# Substitutions in a minibinder against a FAS1 domain

The starting design is a helical, 63-residue minibinder directed at a bacterial FAS1 domain-containing protein. All structures and binding effects described here are computed, not measured.

Target sequence: MSLLTSTSAYSGGHMGDKDHTMPSKDVVETAISAGNFETLAAALSAAGLVETLKSEGPFTVFAPTDEAFAMLPAGTVEMLLMPANKQKLIDILTYHVVAGDVKAADVIKLSSAETLNGQTVSIKILDGKVFINNATVTATDIESTNGIIHVIDTVLIPE

Starting binder sequence: MTKEQKKILKAFEKWSLKELRMFLRIMGPPNPDMRRIRELAKGKSDEARYKIFLREMEKIFSQ

In silico complex, binder last:
């Protein structure tokens, strides 16, 4: 009994489709699809910044996780999401965004960066960890079609 | 006052003084209500400042 050699007909792998190396999503879509930036996504929507961050960019976003937002005093996020506080929410969220394509390799060469808020963040490296103000960078170089996401563990608060 | 506003006030009532100070830093200028609250609290003890904050937030939510 001979077995047919029928499996060499295609070289296209059907081994999962998770290894896409080219980004297909903008910074906003990328943050949403990750699943741990739901508060950031809601805040961007309430601030009216979604369309800005879907534009050509490039943008570098220091994205606080849902856990980072939970470290704020209880009720703070709810207050910021109120329409009366929209400008304060814009000021905070734009403090997380730097114009340009700033990869981790570039971040570690800087002592500060100017944000879309117009204020600067400080950048420090200590014991192999990167700090943006008092926030630790926990993941870097998450690529999107119009920018880069660096994940932080603390919400950045402008002056 | 809405259900959401009542929930927020209940959260404020459970704060430490550290949490109050952090919130006021976050919400700081140019918010005119936060500026007014700071002026009312100027020169007061931490306990008095906290009571002023709660009173003024309840007034704001009741408008």
């Amino acid at each position: 009994m001979s077995l047919l050699t029928s499996t060499s007909a295609y070289s296209g792998g059907h081994m999962g489709d998770k290894d896409h190396t080219m980004p297909s999503k903008d910074v906003v879509e990328t943050a949403i699809s990750a699943g741990n930036f739901e508060t950031l996504a809601a805040a961007l929507s309430a601030a009216g910044l979604v369309e800005t961050l879907k534009s050509e960019g490039p943008f570098t976003v220091f994205a606080p996780t849902d856990e980072a937002f939970a470290m704020l005093p209880a009720g703070t996020v709810e207050m910021l999401l109120m329409p009366a506080n929209k400008q304060k929410l814009i000021d905070i969220l734009t403090y997380h965004v730097v114009a340009g394509d700033v990869k981790a390799a570039d971040v570690i060469k800087l002592s500060s960066a100017e944000t879309l808020n117009g204020q600067t963040v400080s950048i420090k490296i200590l014991d192999g960890k990167v700090f943006i103000n008092n926030a630790t960078v926990t993941a870097t170089d998450i690529e999107s079609t119009n920018g880069i996401i660096h994940v932080i563990d603390t919400v950045l608060i402008p002056e | 006052m809405t259900k959401e506003q009542k929930k927020i006030l209940k959260a404020f009532e459970k704060w430490s003084l550290k949490e109050l100070r952090m919130f006021l830093r976050i919400m700081g200028p140019p918010n005119p209500d936060m500026r007014r609250i700071r002026e009312l609290a100027k020169g007061k003890s931490d306990e008095a400042r906290y009571k002023i904050f709660l009173r003024e937030m309840e007034k704001i939510f009741s408008q």

The binder sits on a largely nonpolar patch. Its Ile8, Phe12, Phe23, Met57 and Phe61 gather around the target's Met79, while its Ala11, Trp15, Glu19 and Met22 cover the target loop at Pro73 and Ala74. Binder Ile26 meets target Thr76 and Ile157, and binder Met27 meets target Leu80 and Asn85.

Each mutant is made from, and compared with, the best design so far, called the parent.

## E4A, A11G and R25P

With E4A, A11G and R25P, the mutant is predicted to bind far worse, and no reliable pose emerges. The parent's Arg25 touches target Ile157 and forms a salt bridge with Glu159. Proline cannot keep that bridge, and both proline and glycine tend to destabilize helices. These costs may outweigh removing Glu4's like charge beside target Glu78.

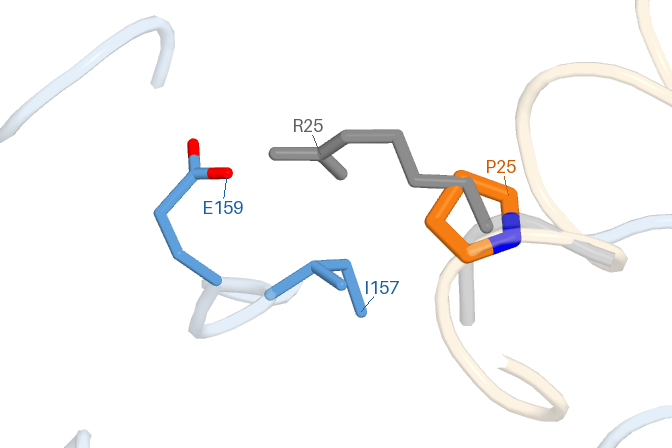
R25P on the parent's pose near target Ile157 and Glu159, with the old side chain gray, the new one orange and target residues blue. In every panel, a dashed line is a polar contact in that particular model; the text follows the consensus of the predictions, so the two can differ.

## M34L and R49Y

The pair M34L and R49Y is computed to be favorable. Neither position, in helices 3 and 4 respectively, touches the target steadily before or after, so contacts do not explain the gain. This mutant becomes the parent.

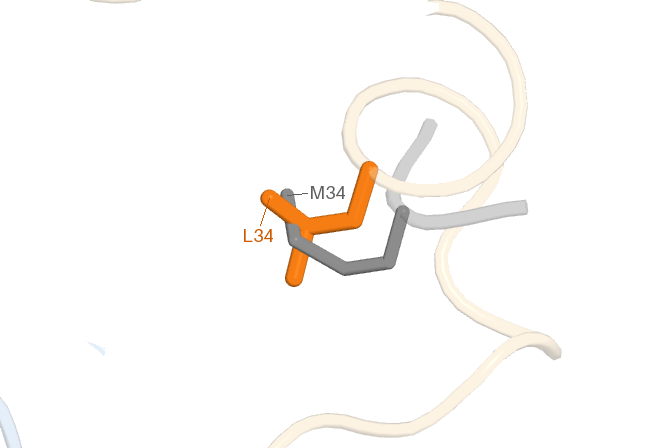
M34L, with no target residue near enough to draw.

## E4T, E19Q and L20F

Combining E4T, E19Q and L20F brings a predicted gain. In helix 2, Gln19 rests against target Pro73 as glutamate did, while positions 4 and 20 have no lasting contact in either design. A neutral amide may suit the nonpolar ring better, though its contribution is not isolated. All three carry forward.

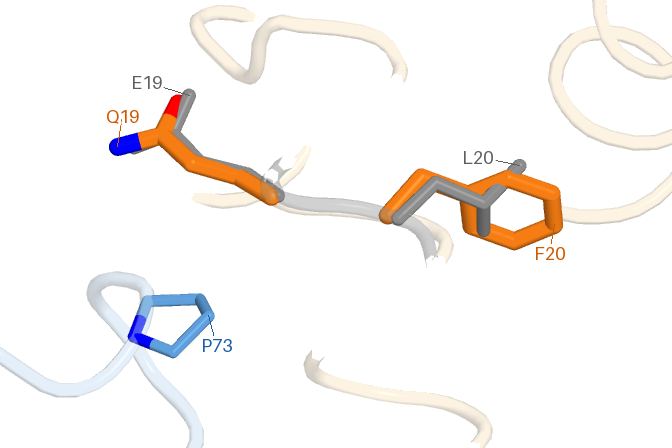
E19Q and L20F, with target Pro73.

## M27V, N31V and F61V

M27V, N31V and F61V are strongly disfavored by the calculation. Val27 keeps target Leu80 but loses Asn85, loop residue 31 trades its hydrogen bond to Asn85 for simple packing, and position 61 loses target Met82. Valine seems too short at 27 and 61, and its side chain cannot hydrogen-bond.

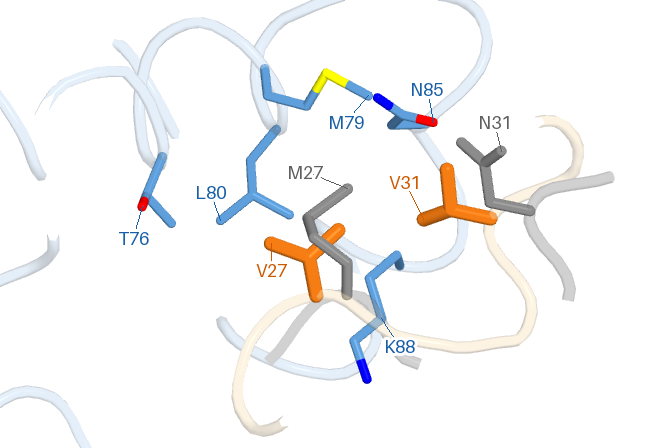
M27V and N31V among target Thr76, Met79, Leu80, Asn85 and Lys88.

## Q5E, W15L, P30Q and R55K

The mutant carrying Q5E, W15L, P30Q and R55K is expected to be a stronger binder. In the binder's loop, Leu15 gives up tryptophan's hydrogen bond to the backbone of target Ala74 but packs against both Pro73 and Ala74. Glu5 now grazes target Met82, Gln30 brushes target Lys88 and Asp91, and position 55 stays clear.

Binder Ile8 and Met27 also gain contacts with target Met82 and Met79, respectively. The smaller leucine may let the binder settle more snugly, but any of the four could contribute. This is the new parent.

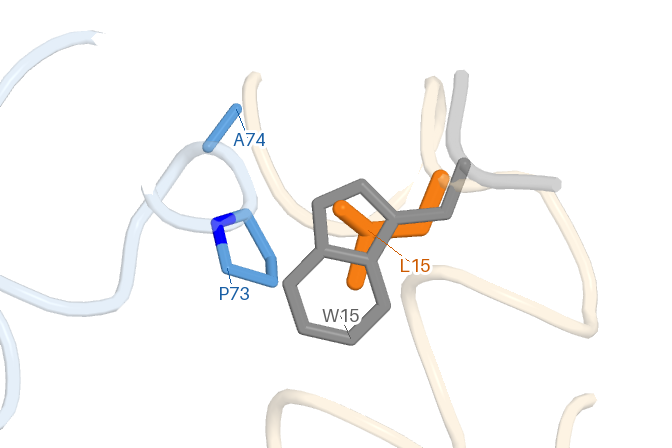
W15L beside target Pro73 and Ala74.

## K7D, A11Q, Q19S and M57E

A large predicted loss follows K7D, A11Q, Q19S and M57E, leaving the pose uncertain. The parent's Ala11, Gln19 and Met57 touch target Ala74, Pro73 and Met79, respectively. Crowding at Ala74 and a charge beside Met79 are plausible causes.

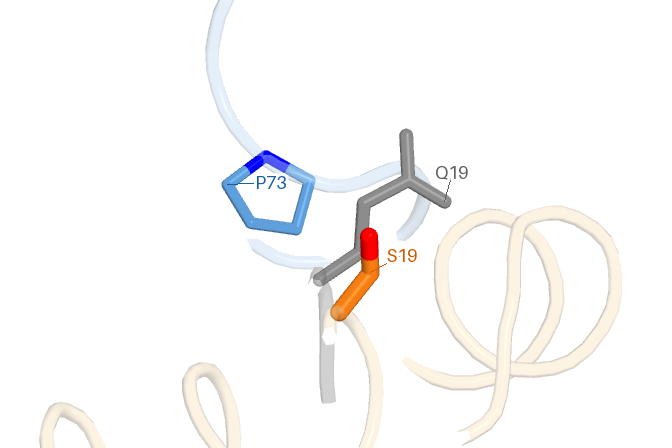
Q19S on the parent's pose, beside target Pro73.

## L15A, Q19S and F23R

L15A, Q19S and F23R are computed to be highly unfavorable, with no dependable pose. The parent's Phe23 spans target Pro73, Thr76 and Met79 from helix 2. Arginine would put a charge in this nonpolar center, while the other substitutions would thin the cover over Pro73.

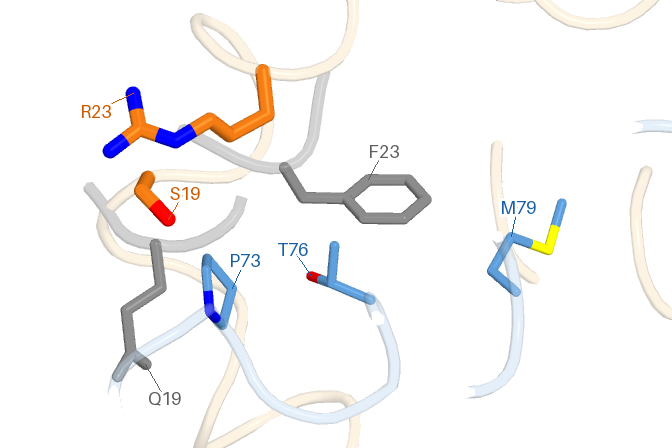
F23R and Q19S on the parent's pose, with target Pro73, Thr76 and Met79.

## A11W, M22Y and F23V

A much weaker binder is expected from A11W, M22Y and F23V, and its placement is unresolved. Tryptophan may not fit where Ala11 meets target Ala74, tyrosine adds bulk by target Pro73, and valine probably cannot fill Phe23's space.

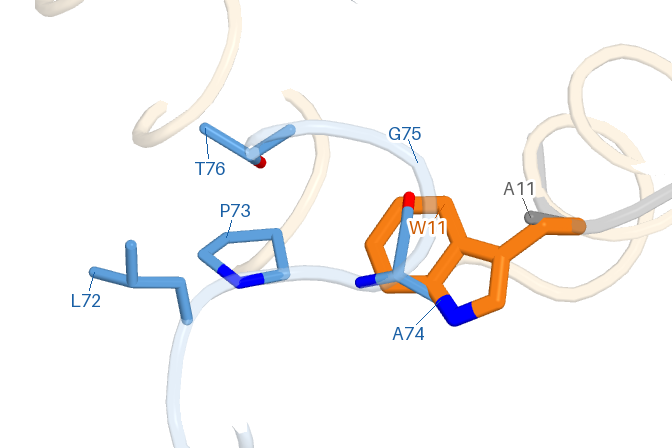
A11W on the parent's pose, along target Leu72 through Thr76.

## F23L, I26S and M27Q

The calculation strongly disfavors F23L, I26S and M27Q, all in helix 2. Leu23 loses target Pro73 and Thr76, Ser26 loses target Ile157, and Gln27 retains only target Met79. The binder shifts, with helix 1 gaining contacts at target Glu78, which suggests that the original trio anchors the pose.

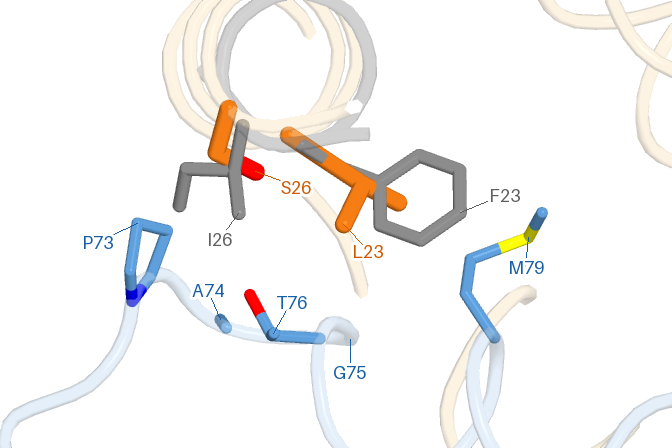
F23L and I26S near target Pro73 through Thr76 and Met79, with the parent laid onto the mutant's pose.

## I8N and F12R

With I8N and F12R, predicted binding is far worse and no clear pose is found. In the parent's helix 1, Ile8 lies against target Glu78 and Met82, and Phe12 against target Gly75 and Met79. Polar or charged replacements probably cover those methionines poorly.

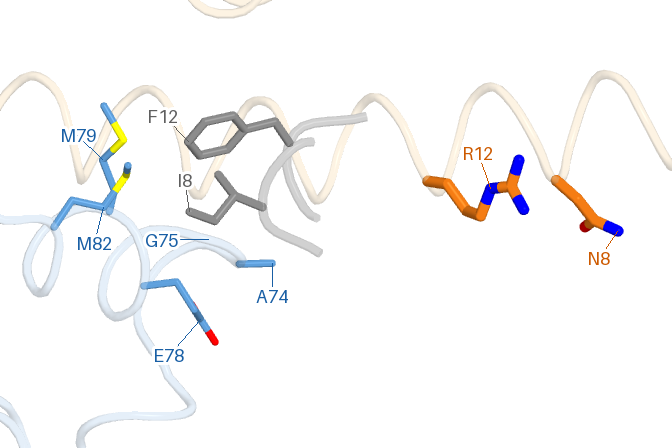
F12R and I8N on the parent's pose, with target Ala74, Gly75, Glu78, Met79 and Met82.

## L15M and I26F

L15M and I26F produce a large predicted loss. Phe26 keeps target Thr76 and Ile157 and adds Leu72, Leu80, Ile92 and Val155, while Met15 loses target Ala74. The contacts do not readily explain this result: touching more residues need not mean fitting better.

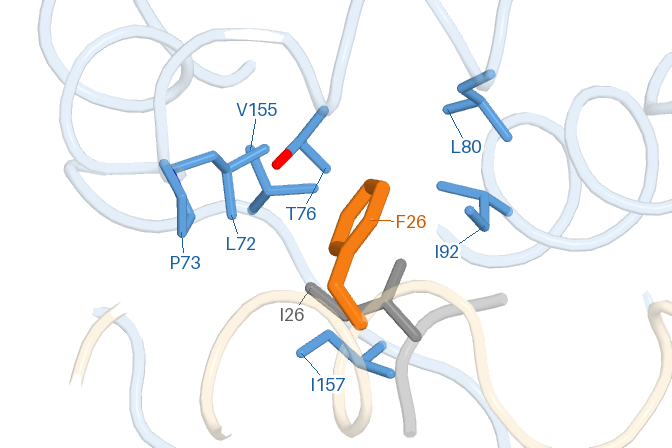
I26F among target Leu72, Pro73, Thr76, Leu80, Ile92, Val155 and Ile157.

## A11I, F12H and L15W

Together, A11I, F12H and L15W are expected to make a much weaker binder. Ile11 adds target Gly75 and Trp15 regains its hydrogen bond to target Ala74, but His12 only skims target Met79. Binder Met27 loses Met79, and Phe23 loses target Pro73. Looser central packing may outweigh the additions.

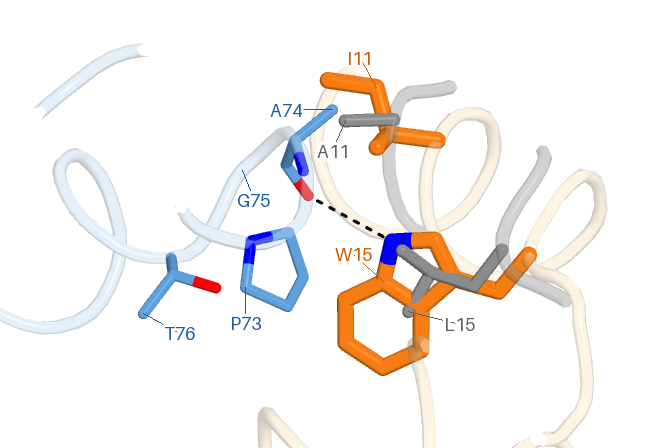
L15W and A11I along target Pro73 through Thr76.

## F12L, Q30V and F61M

The combination of F12L, Q30V and F61M is computed to be unfavorable. Leu12 loses target Met79 and merely brushes Ala74 and Gly75. Val30 drops glutamine's faint contacts, while Met61 keeps target Met82. The missing ring at 12 is a likely cause, though it is not tested alone.

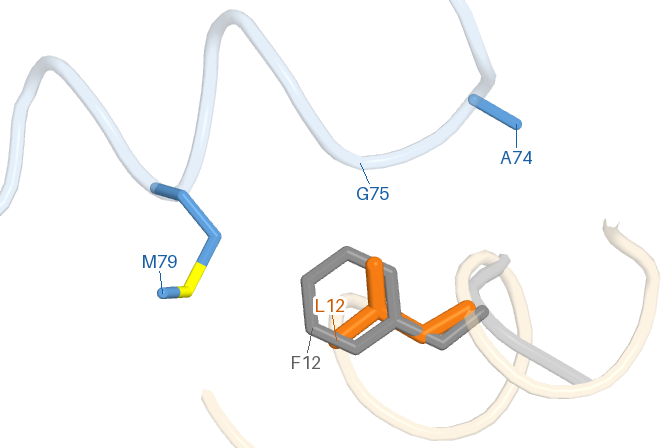
F12L beside target Ala74, Gly75 and Met79.

## F12V, L15I, Q19V and M27R

F12V, L15I, Q19V and M27R are heavily disfavored by the calculation, which yields no trustworthy pose. Valine would shorten position 12's reach toward target Met79, and Arg27 would bring a charge to target Leu80, near the like-charged Lys88.

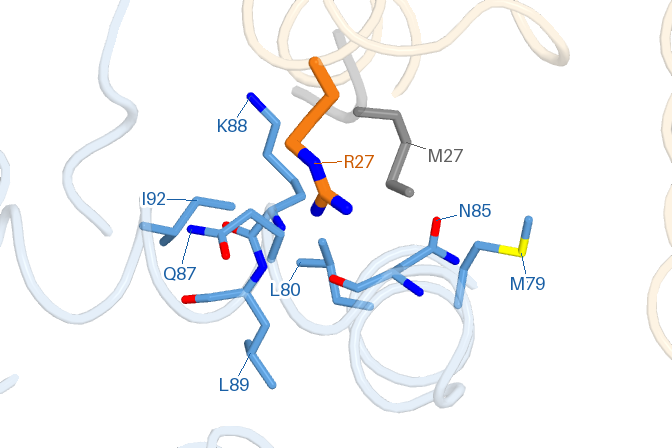
M27R on the parent's pose, with target residues including Met79, Leu80, Asn85 and Lys88.

## Q19D and M27F

The Q19D and M27F mutant is predicted to bind worse. Asp19 still touches target Pro73 and Phe27 adds target Thr76 and Lys88, but binder Asn31 loses its hydrogen bond to target Asn85. That loss, or the renewed charge at 19, may cost more than the ring provides.

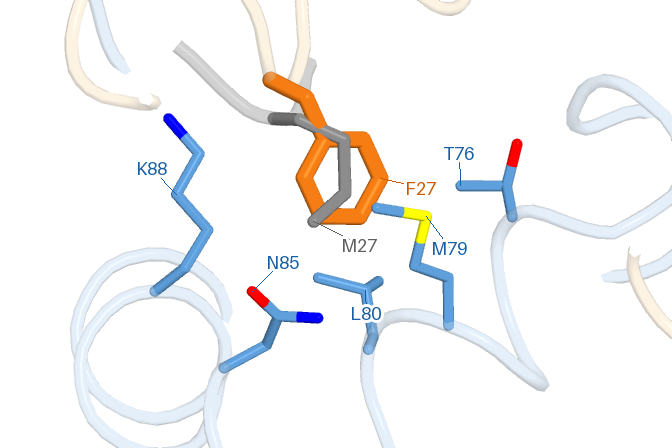
M27F among target Thr76, Met79, Leu80, Asn85 and Lys88.

## A11V and I26D

For A11V and I26D, the predicted loss is large and the pose undetermined. Aspartate would probably have to shed water to occupy Ile26's place against target Thr76 and Ile157, a costly step for a charged group. Val11 may also crowd target Ala74.

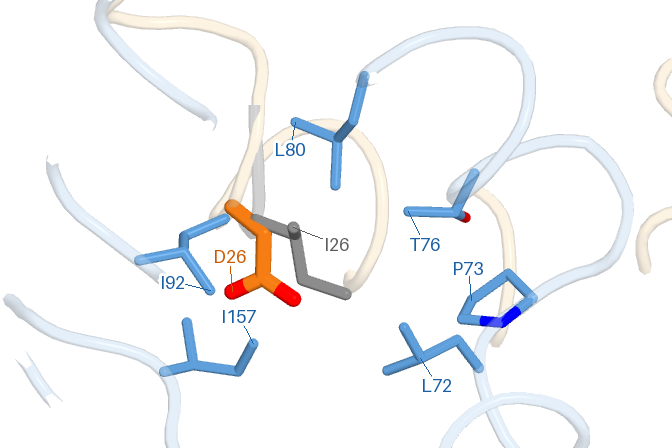
I26D on the parent's pose, with target residues including Thr76, Leu80 and Ile157.

## L15A and M27Q

Pairing L15A with M27Q is computed to be very unfavorable, and the binder cannot be placed reliably. Alanine offers less surface to target Pro73 and Ala74. Glutamine approaches methionine in length, but its polar tip likely suits target Met79 and Leu80 less well.

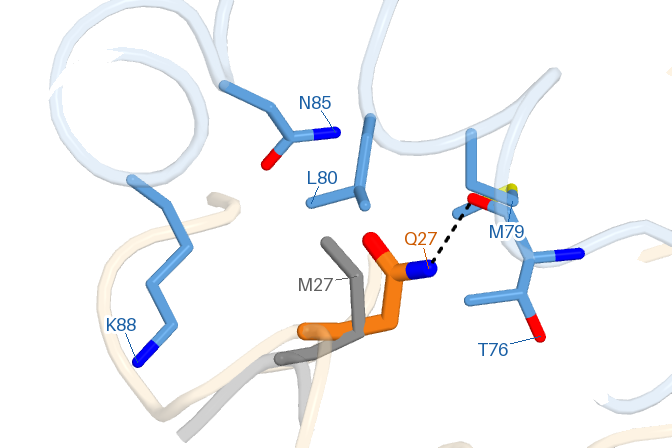
M27Q with target Thr76, Met79, Leu80, Asn85 and Lys88.

## I8K and Q19Y

I8K and Q19Y give a mutant predicted to bind far worse, with no settled pose. Lysine could in principle pair with target Glu78, but may sacrifice Ile8's packing there and on target Met82. Tyrosine may be too bulky beside target Pro73.

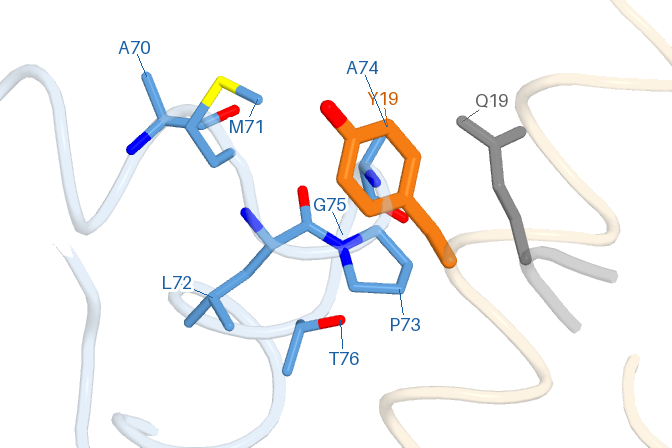
Q19Y on the parent's pose, along target Ala70 through Thr76.

## The resulting design

The best design overall carries E4T, Q5E, W15L, E19Q, L20F, P30Q, M34L, R49Y and R55K, and is predicted to bind far better than the start.

Final binder sequence: MTKTEKKILKAFEKLSLKQFRMFLRIMGPQNPDLRRIRELAKGKSDEAYYKIFLKEMEKIFSQ

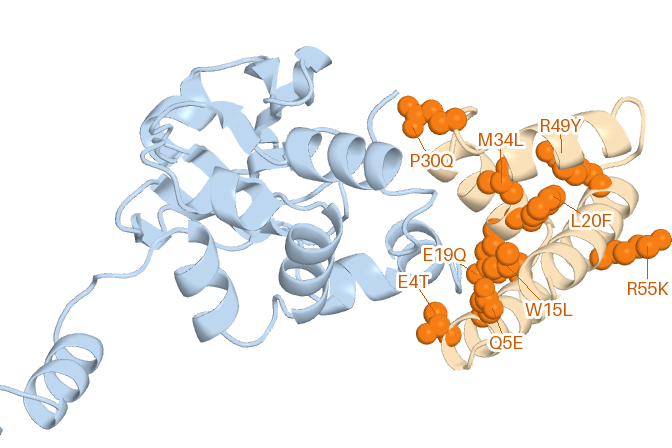
The final complex, with the target pale blue, the binder pale orange and side chains changed from the start as orange spheres.

## What this target wants from a binder

The predictions favor a fitted nonpolar face, although grouped substitutions make each position's preference an inference. At its center, binder Phe12 and Phe23 lay aromatic rings against target Met79, supported by Met57. Binder Ile26 supplies a medium-sized aliphatic group for target Thr76 and Ile157, and Met27 a flexible nonpolar chain for target Met79 and Leu80. Binder Ile8 and Phe61 cover target Met82.

Along the target's Pro73 and Ala74, the favored binder has a small Ala11, nonpolar Leu15 and Met22, and a neutral Gln19. Its Asn31 provides a hydrogen bond to target Asn85.

The calculations argue against putting charged or polar groups in the nonpolar center, shrinking the phenylalanines, enlarging Ala11 or placing proline or glycine in the helices. Mutants with aromatic rings at 26 or 27 are also disfavored, despite their added contacts.